A loop tyrosine, with a proline and a second tyrosine just beyond it, is the landmark of this site on the target, a bacterial cupin type-2 domain-containing protein. The binder is a nanobody.

Target sequence: MIRKVSLCDTPADHRRGGTINLLLSPRSVGATSGFMGVGRLEPGEYVIEHYHPYSEEFVYVVEGELHVRAESQELTLRADDSLLIPVGVRHRFENRGDVPARVVFHNGPLAPRPDLGHVDVEEPLTEGPPPQVGGPVRETGGVR

Starting nanobody: EVQLVESGGGLVQAGGSLRLSCVASGITVEDSPLAWYRQPPGNERDWVATIFLENIYYADSVKGRFTVSRDNAKNTLYLQMNSLEPEDTATYYCWDPVNDIWGQGTLVTVSS

This is the structural model for those sequences.
């Protein structure tokens, strides 16, 4: 069974900066090897520094440019550039350009639990738990 | 209750080699992501390498000179450092990113 997920049917997350939508995940489509989403950063926006304890992160820039600080290394990705961020490597994204940046990201393998997949290093822009980006996802009776 | 204990640091001449050890308790090195960081005198901690399962990643500054390995029977992570340069002088730390636990560090001094 193949299921389409449309961006407009997913919640946007602004807590770490920009607009982040998780599209394909254990929760949305029963993914077992990773998750995938998109990010949009207006000029001057940034995603706060964070890392993924269990997952690599593949980044592809669809439009605009993305400044990346990964540990002590800094570089700029432009449209059609890609990058691998290794497991546990702390990184921060910023749009230092003058047009919106749009990126696709994919992370894998999954953390063993949803709450272990992402750790913020900077204070989040709004309060709340870290993104739930690990697996496996427990079934619920709808109580939550 | 997770503990990481580094050892093996010391004084070495440029071009020399050292092997650092990180003995873990409370986690299993075979199944856990673990990393090496270093802090040069007067500077921030800087990433050196990460290992998780069969994947090992290195910072560009050490790739080809440093090698990470583990001994699962001893629950120990190693950092073999070859072709050492004065710029490698730092306190080296083992890090558990899942629990955010650091070891106490071991000092490596590379003299020219």
């Amino acid at each position: 069974m193949i299921r389409k997920v449309s961006l407009c049917d997913t919640p946007a997350d602004h807590r770490r900066g920009g607009t982040i939508n998780l599209l394909l995940s254990p929760r949305s489509v029963g993914a077992t090897s990773g998750f995938m989403g998109v990010g949009r950063l207006e000029p001057g926006e940034y995603v706060i520094e964070h890392y993924h304890p269990y997952s690599e992160e593949f980044v592809y820039v669809v439009e605009g440019e993305l400044h990346v600080r990964a540990e002590s290394q800094e570089l700029t990705l432009r449209a059609d550039d890609s990058l691998l961020i290794p497991v546990g490597v702390r990184h921060r994204f910023e749009n230092r350009g003058d047009v919106p940046a749009r990126v696709v990201f994919h992370n894998g393998p999954l953390a063993p639990r949803p709450d272990l997949g992402h750790v913020d290093v900077e204070e989040p822009l709004t309060e709340g738990p870290p993104p739930q980006v690990g697996g496996p996802v427990r079934e619920t009776g709808g109580v939550r | 209750e997770v503990q990481l204990v580094e050892s093996g640091g010391g004084l070495v001449q440029a071009g020399g080699s050292l092997r650092l050890s990180c003995v873990a308790s409370g986690i299993t090195v075979e199944d856990s992501p673990l990393a090496w960081y270093r802090q040069p005198p007067g500077n921030e901690r800087d990433w050196v390498a990460t290992i998780f399962l069969e994947n090992i990643y290195y910072a560009d500054s050490v790739k080809g000179r440093f090698t990470v390995s583990r001994d699962n029977a001893k629950n120990t992570l190693y950092l073999q450092m070859n072709s050492l340069e004065p710029e490698d002088t730092a306190t080296y730390y083992c890090w558990d990113p899942v629990n955010d636990i650091w070891g106490q560090g071991t000092l490596v001094t590379v003299s020219s």

All structures and binding effects here are inferred by computation, not observed. Numbering is sequential along each chain, without an antibody scheme, and residues are the binder's unless assigned to the target.

Initially, CDR1 and CDR3 cover the target loop bearing Tyr51, Pro53 and Tyr54. CDR2 meets target Tyr54, Glu56, Pro86 and Val87, while the framework reaches target Glu71 and Ser72. Each trial mutates the parent sequence, meaning the best design so far, which changes only when a variant improves on it.

What does Tyr57→Glu do in CDR2? It is predicted to diminish binding sharply. Tyr57 hydrogen-bonds to target Glu56 and rests against target Pro86 and Val87, whereas the variant cannot be placed reliably. Glutamate probably sacrifices the ring's packing while bringing two negative charges together.

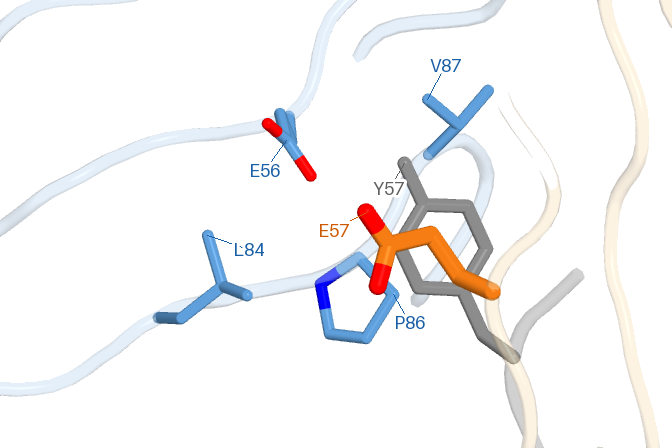
Tyr57→Glu, with the old side chain gray, the new one orange, and target Glu56, Leu84, Pro86 and Val87 blue. In every panel, a dashed line is a polar contact in that particular model; the text goes by what most predictions agree on, which may be fewer bonds.

How does Tyr57→Trp compare? It is computed to be roughly neutral, and tyrosine stays. Tryptophan reproduces both the packing and the hydrogen bond to target Glu56, as suits another aromatic hydrogen-bond donor.

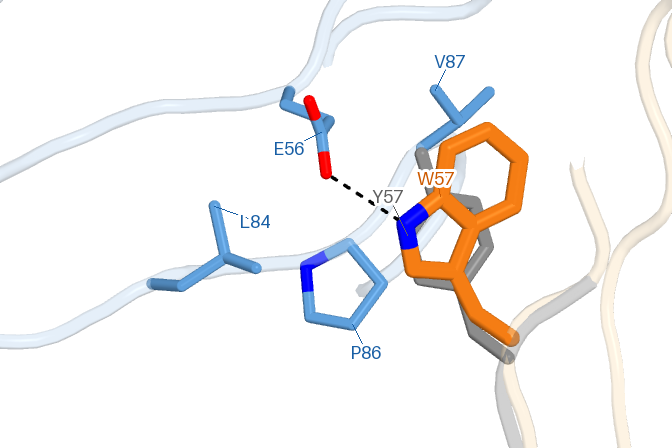
Tyr57→Trp beside target Glu56, Pro86 and Val87.

What follows from Pro33→Phe/Tyr57→His? The pair underperforms badly in silico. In the parent sequence, CDR1's Pro33 lies against target Pro53 and Tyr54. Phenylalanine may crowd them, and histidine may fall short of target Glu56, but no dependable complex emerges to test either idea.

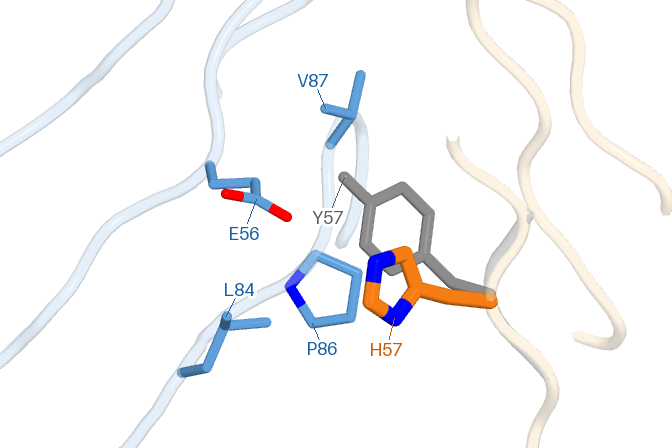
Tyr57→His, laid onto the earlier design's pose, near target Glu56, Pro86 and Val87.

And Pro33→Ala/Tyr57→His? This is computed to be strongly unfavorable, again without a settled binding mode. Alanine is too small for crowding to be a likely cause, which leaves the loss of proline, the shared histidine, or both.

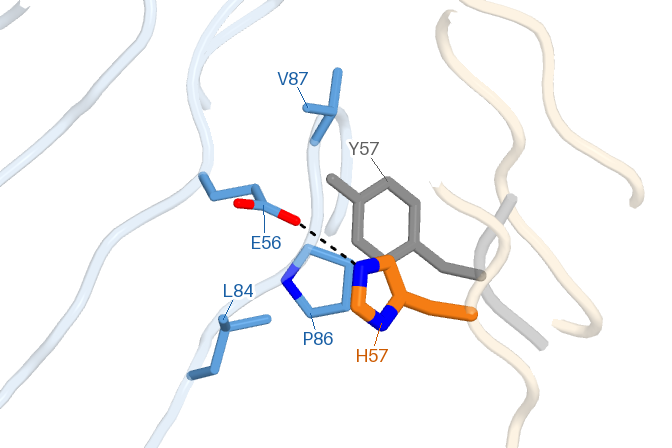
Tyr57→His with target Glu56, Leu84, Pro86 and Val87.

How does Pro33→Leu/Tyr57→His fare? It is predicted to diminish binding greatly, and its placement is uncertain. Leucine offers target Pro53 and Tyr54 a nonpolar surface but lacks proline's rigidity. Since all three pairs include His57, neither position can be blamed alone.

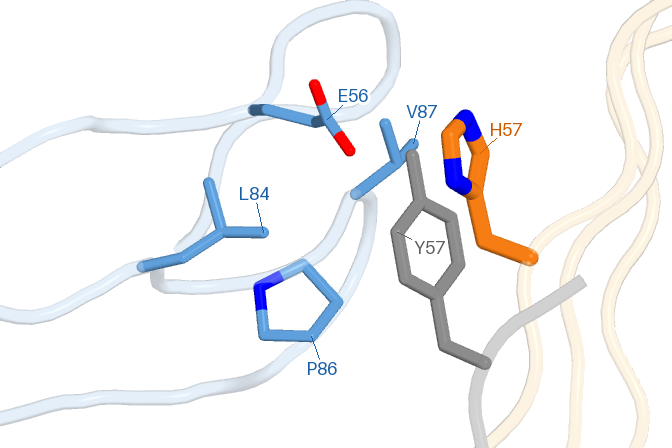
Tyr57→His facing target Glu56, Pro86 and Val87.

What happens with Trp95→Tyr/Pro97→Leu in CDR3? The variant outperforms the parent sequence in silico, and both mutations carry forward. Where Trp95 leans on target Tyr51 and Arg90, Tyr95 hydrogen-bonds to both. Leu97 keeps the backbone hydrogen bond to target Tyr51 and the packing against target Tyr51 and Pro53, and also reaches target Gly88. Either gain might outweigh framework Trp47's lost contact with target Pro86.

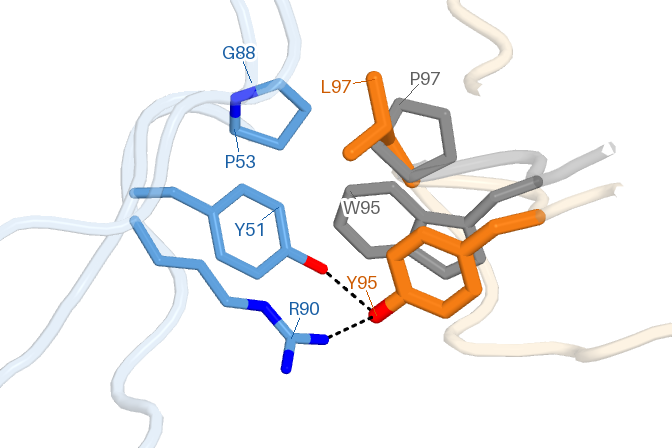
Trp95→Tyr/Pro97→Leu among target Tyr51, Pro53, Gly88 and Arg90.

What does Tyr57→Trp do in this new background? Here it is computed to be unfavorable. Position 57 keeps the same partners, and Trp47 even regains target Pro86, so the contacts do not explain the decline.

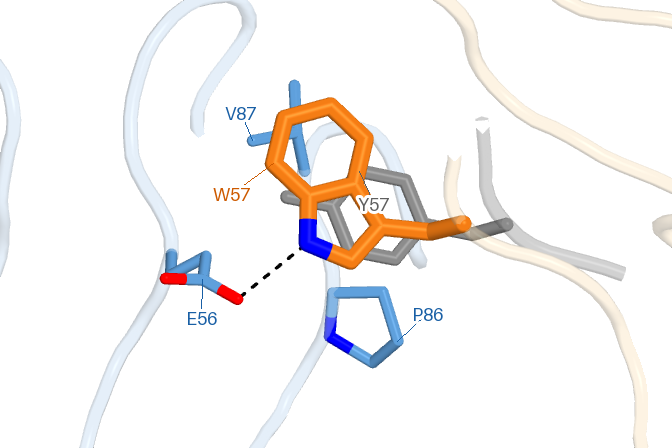
Tyr57→Trp alongside target Glu56, Pro86 and Val87.

How about Tyr57→Thr/Tyr95→His? The combination underperforms in silico. The short threonine retains only target Pro86, and His95 merely grazes target Tyr51 and Arg90. Elsewhere, Tyr37 gains a hydrogen bond to the backbone of target Gly88, Trp47 recovers target Pro86, and Asp100 forms a salt bridge with target Arg90. These apparently fail to repay the lost hydrogen bonds and packing.

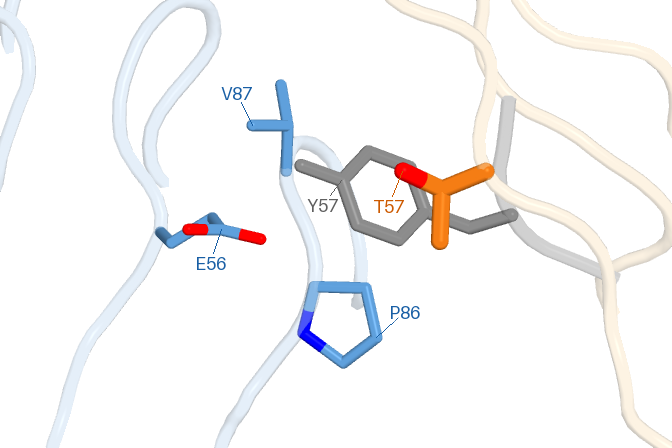
Tyr57→Thr near target Glu56, Pro86 and Val87.

What is the effect of Phe52→Leu in CDR2? It is predicted to boost binding and joins the parent sequence. Leucine sits against target Tyr54 as phenylalanine does, while Tyr95 gains packing with target Tyr51. The smaller hydrophobic side chain may let this target loop settle more snugly.

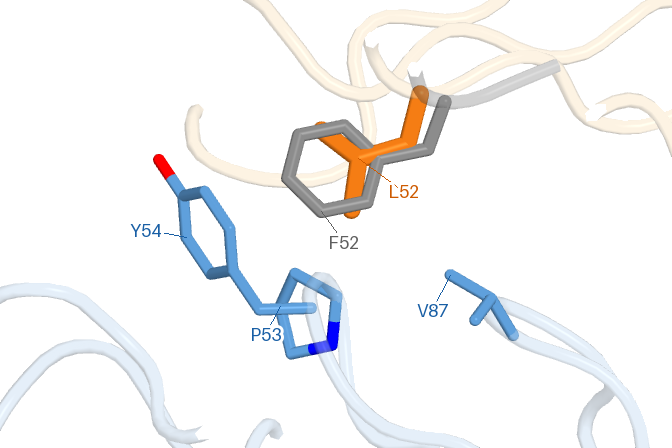
Phe52→Leu beside target Pro53, Tyr54 and Val87.

Where does Pro33→Ala/Tyr57→Asn lead? It is computed to be highly unfavorable, yielding no trustworthy complex. Two rings disappear, one from target Pro53 and Tyr54, the other from target Glu56, Pro86 and Val87. Asparagine can donate a hydrogen bond but probably cannot cover the same surface.

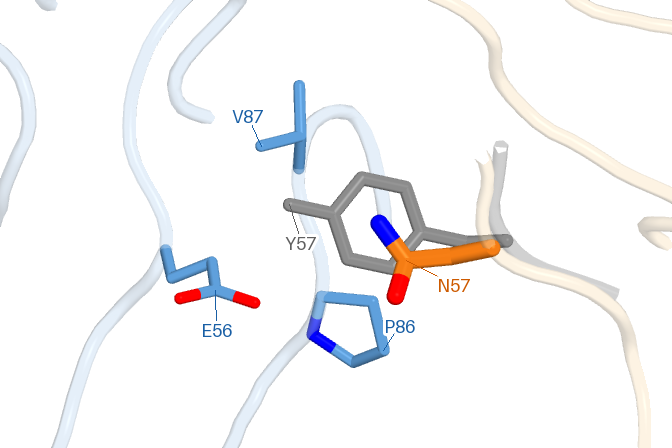
Tyr57→Asn with target Glu56, Pro86 and Val87.

What comes of Pro33→Ile/Leu97→Ile? The variant underperforms severely in silico and has no well-defined placement. Both original residues touch target Pro53, and isoleucine, which branches close to the backbone, may fit poorly at either position.

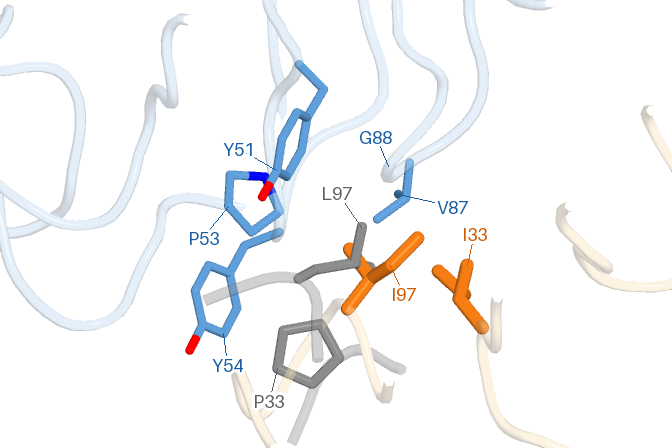
Pro33→Ile/Leu97→Ile among target Tyr51, Pro53, Tyr54 and Gly88.

And Leu52→His/Leu97→Ile? These mutations are predicted to diminish binding substantially. His52 still meets target Tyr54. Ile97 adds contact with target Val87 but loses the backbone hydrogen bond to target Tyr51. Tyr95 also lets go of that tyrosine while gaining packing against target Arg90, and Pro33 leaves target Pro53. A loosened hold on the tyrosine loop is the likely cause, though neither mutation is isolated.

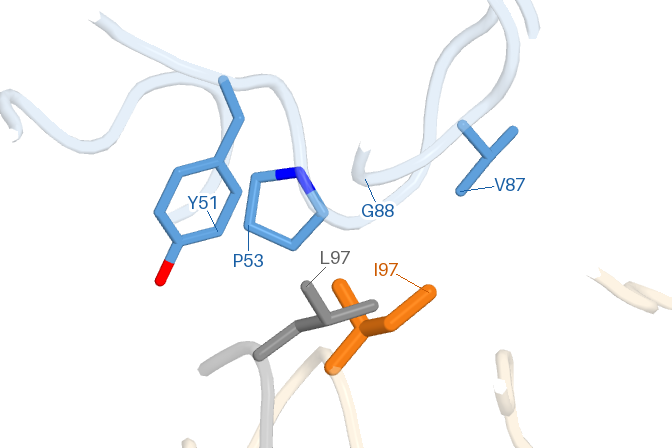
Leu97→Ile near target Tyr51, Pro53, Val87 and Gly88.

How does Tyr57→Val/Leu97→Phe perform? It is computed to be very unfavorable, and the model finds no convincing arrangement. Valine's side chain cannot hydrogen-bond to target Glu56, and phenylalanine may be too bulky between target Tyr51, Pro53 and Gly88.

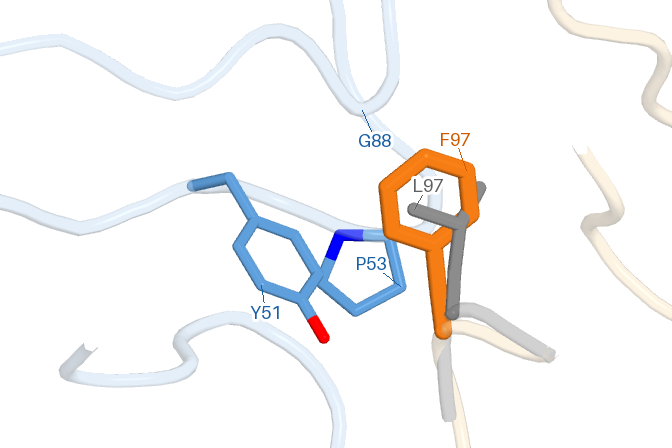
Leu97→Phe, superimposed on the earlier design's pose, with target Tyr51, Pro53 and Gly88.

What results from Tyr57→Trp/Asp100→Arg? This pair outperforms the parent sequence in silico, and both mutations are kept. Trp57 preserves tyrosine's contacts. In CDR3, Asp100 only brushes target Arg90, whereas the longer Arg100 lies against target Val119. Because tryptophan alone is neutral or unfavorable in earlier backgrounds, arginine's reach is a plausible explanation, but that mutation is never tested separately.

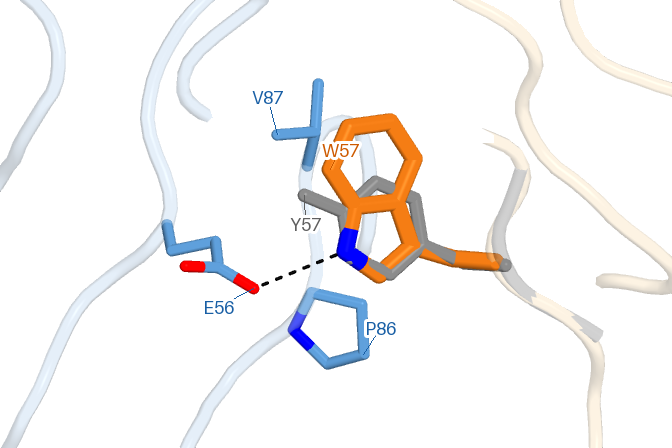
Tyr57→Trp facing target Glu56, Pro86 and Val87.

What about Thr50→Lys/Leu97→Val? It is predicted to diminish binding steeply, leaving the docking unresolved. CDR2's Thr50 nestles against target Val87 and hydrogen-bonds to its backbone, a close fit that a long, charged lysine probably cannot copy. Valine may also cover less of the target's tyrosine loop.

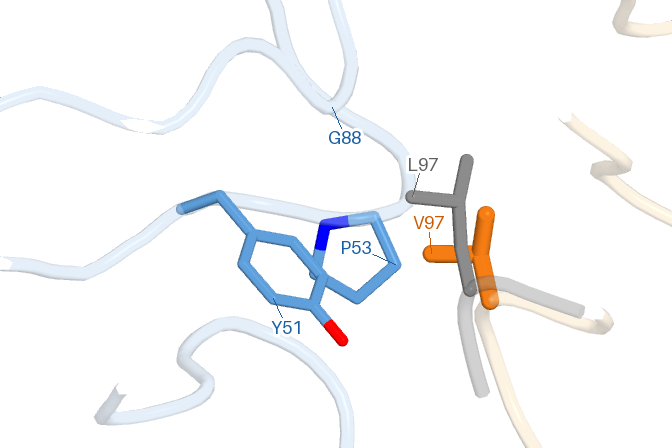
Leu97→Val beside target Tyr51, Pro53 and Gly88.

How does the interface respond to Leu97→Met/Arg100→Tyr? In silico, the variant underperforms by a wide margin. Flexible methionine might hold target Tyr51 and Pro53 less firmly, and tyrosine might not reproduce arginine's contact with target Val119. Without a reliable structure, both remain guesses.

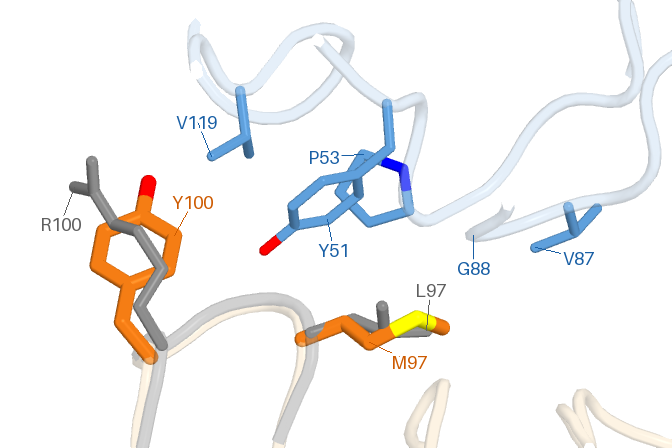
Leu97→Met/Arg100→Tyr among target Tyr51, Pro53, Gly88 and Val119.

What does Pro33→Leu do alone? It is computed to be strongly unfavorable, with no credible bound arrangement. This isolates position 33, suggesting that proline's compact fit against target Pro53 and Tyr54, or its stiffening of CDR1, matters beyond simple hydrophobicity.

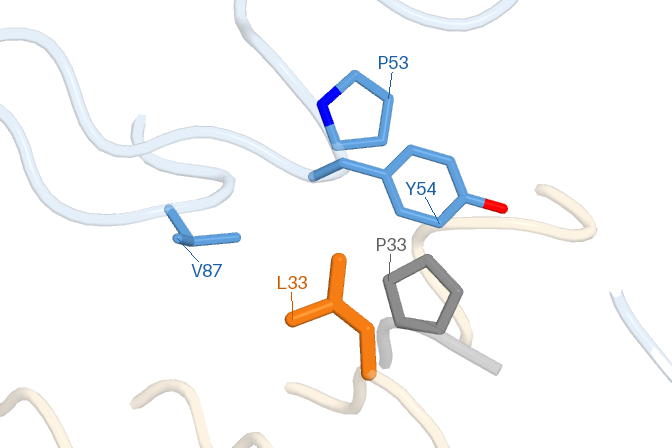
Pro33→Leu near target Pro53, Tyr54 and Val87.

And Thr50→Met? The mutation is predicted to diminish binding greatly, and the nanobody's position becomes uncertain. Methionine, like lysine, is longer than threonine and lacks its hydroxyl, so it probably disrupts the close pairing with the backbone of target Val87.

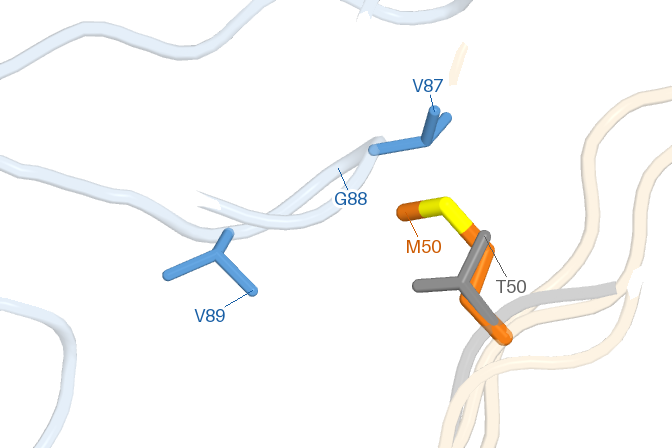
Thr50→Met, laid onto the earlier design's pose, with target Val87, Gly88 and Val89.

The best design overall carries Phe52→Leu/Tyr57→Trp/Trp95→Tyr/Pro97→Leu/Asp100→Arg. It far outperforms the starting nanobody in silico, and its interface is modelled with confidence.

Final sequence: EVQLVESGGGLVQAGGSLRLSCVASGITVEDSPLAWYRQPPGNERDWVATILLENIWYADSVKGRFTVSRDNAKNTLYLQMNSLEPEDTATYYCYDLVNRIWGQGTLVTVSS

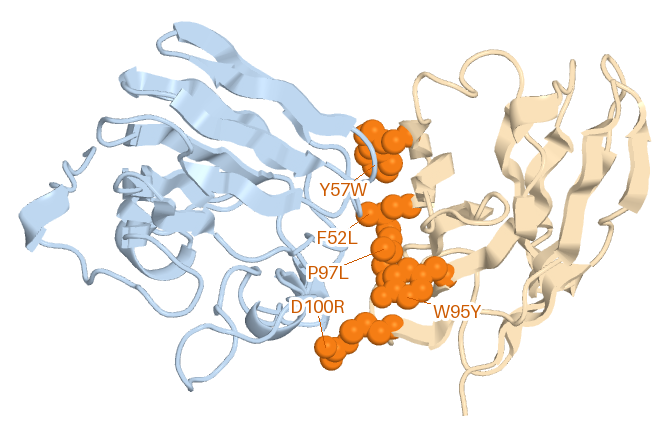
The whole final complex, with the target pale blue, the binder pale orange and the mutated side chains as orange spheres.

Against this target, the predictions favor a close hold on its loop bearing Tyr51, Pro53 and Tyr54. The binder supplies this with a compact proline at 33, leucine at 52, valine at 98, a tyrosine at 95 that hydrogen-bonds to target Tyr51 and Arg90, and a leucine at 97 whose backbone also bonds to target Tyr51.

Nearby, they favor a small hydroxyl-bearing threonine at 50 for the backbone of target Val87, and a large aromatic donor at 57 for target Glu56: either tyrosine, or tryptophan accompanied by an arginine at 100 that reaches target Val119. Framework Tyr37, Asp46 and Trp47 complete the modelled interface, though their alternatives are untested.

The predictions argue against an acid at 57, leucine at 33 and methionine at 50. Smaller side chains at 57, other replacements for Pro33, and isoleucine, valine, phenylalanine or methionine at 97 also look worth avoiding, although that evidence comes only from paired mutations.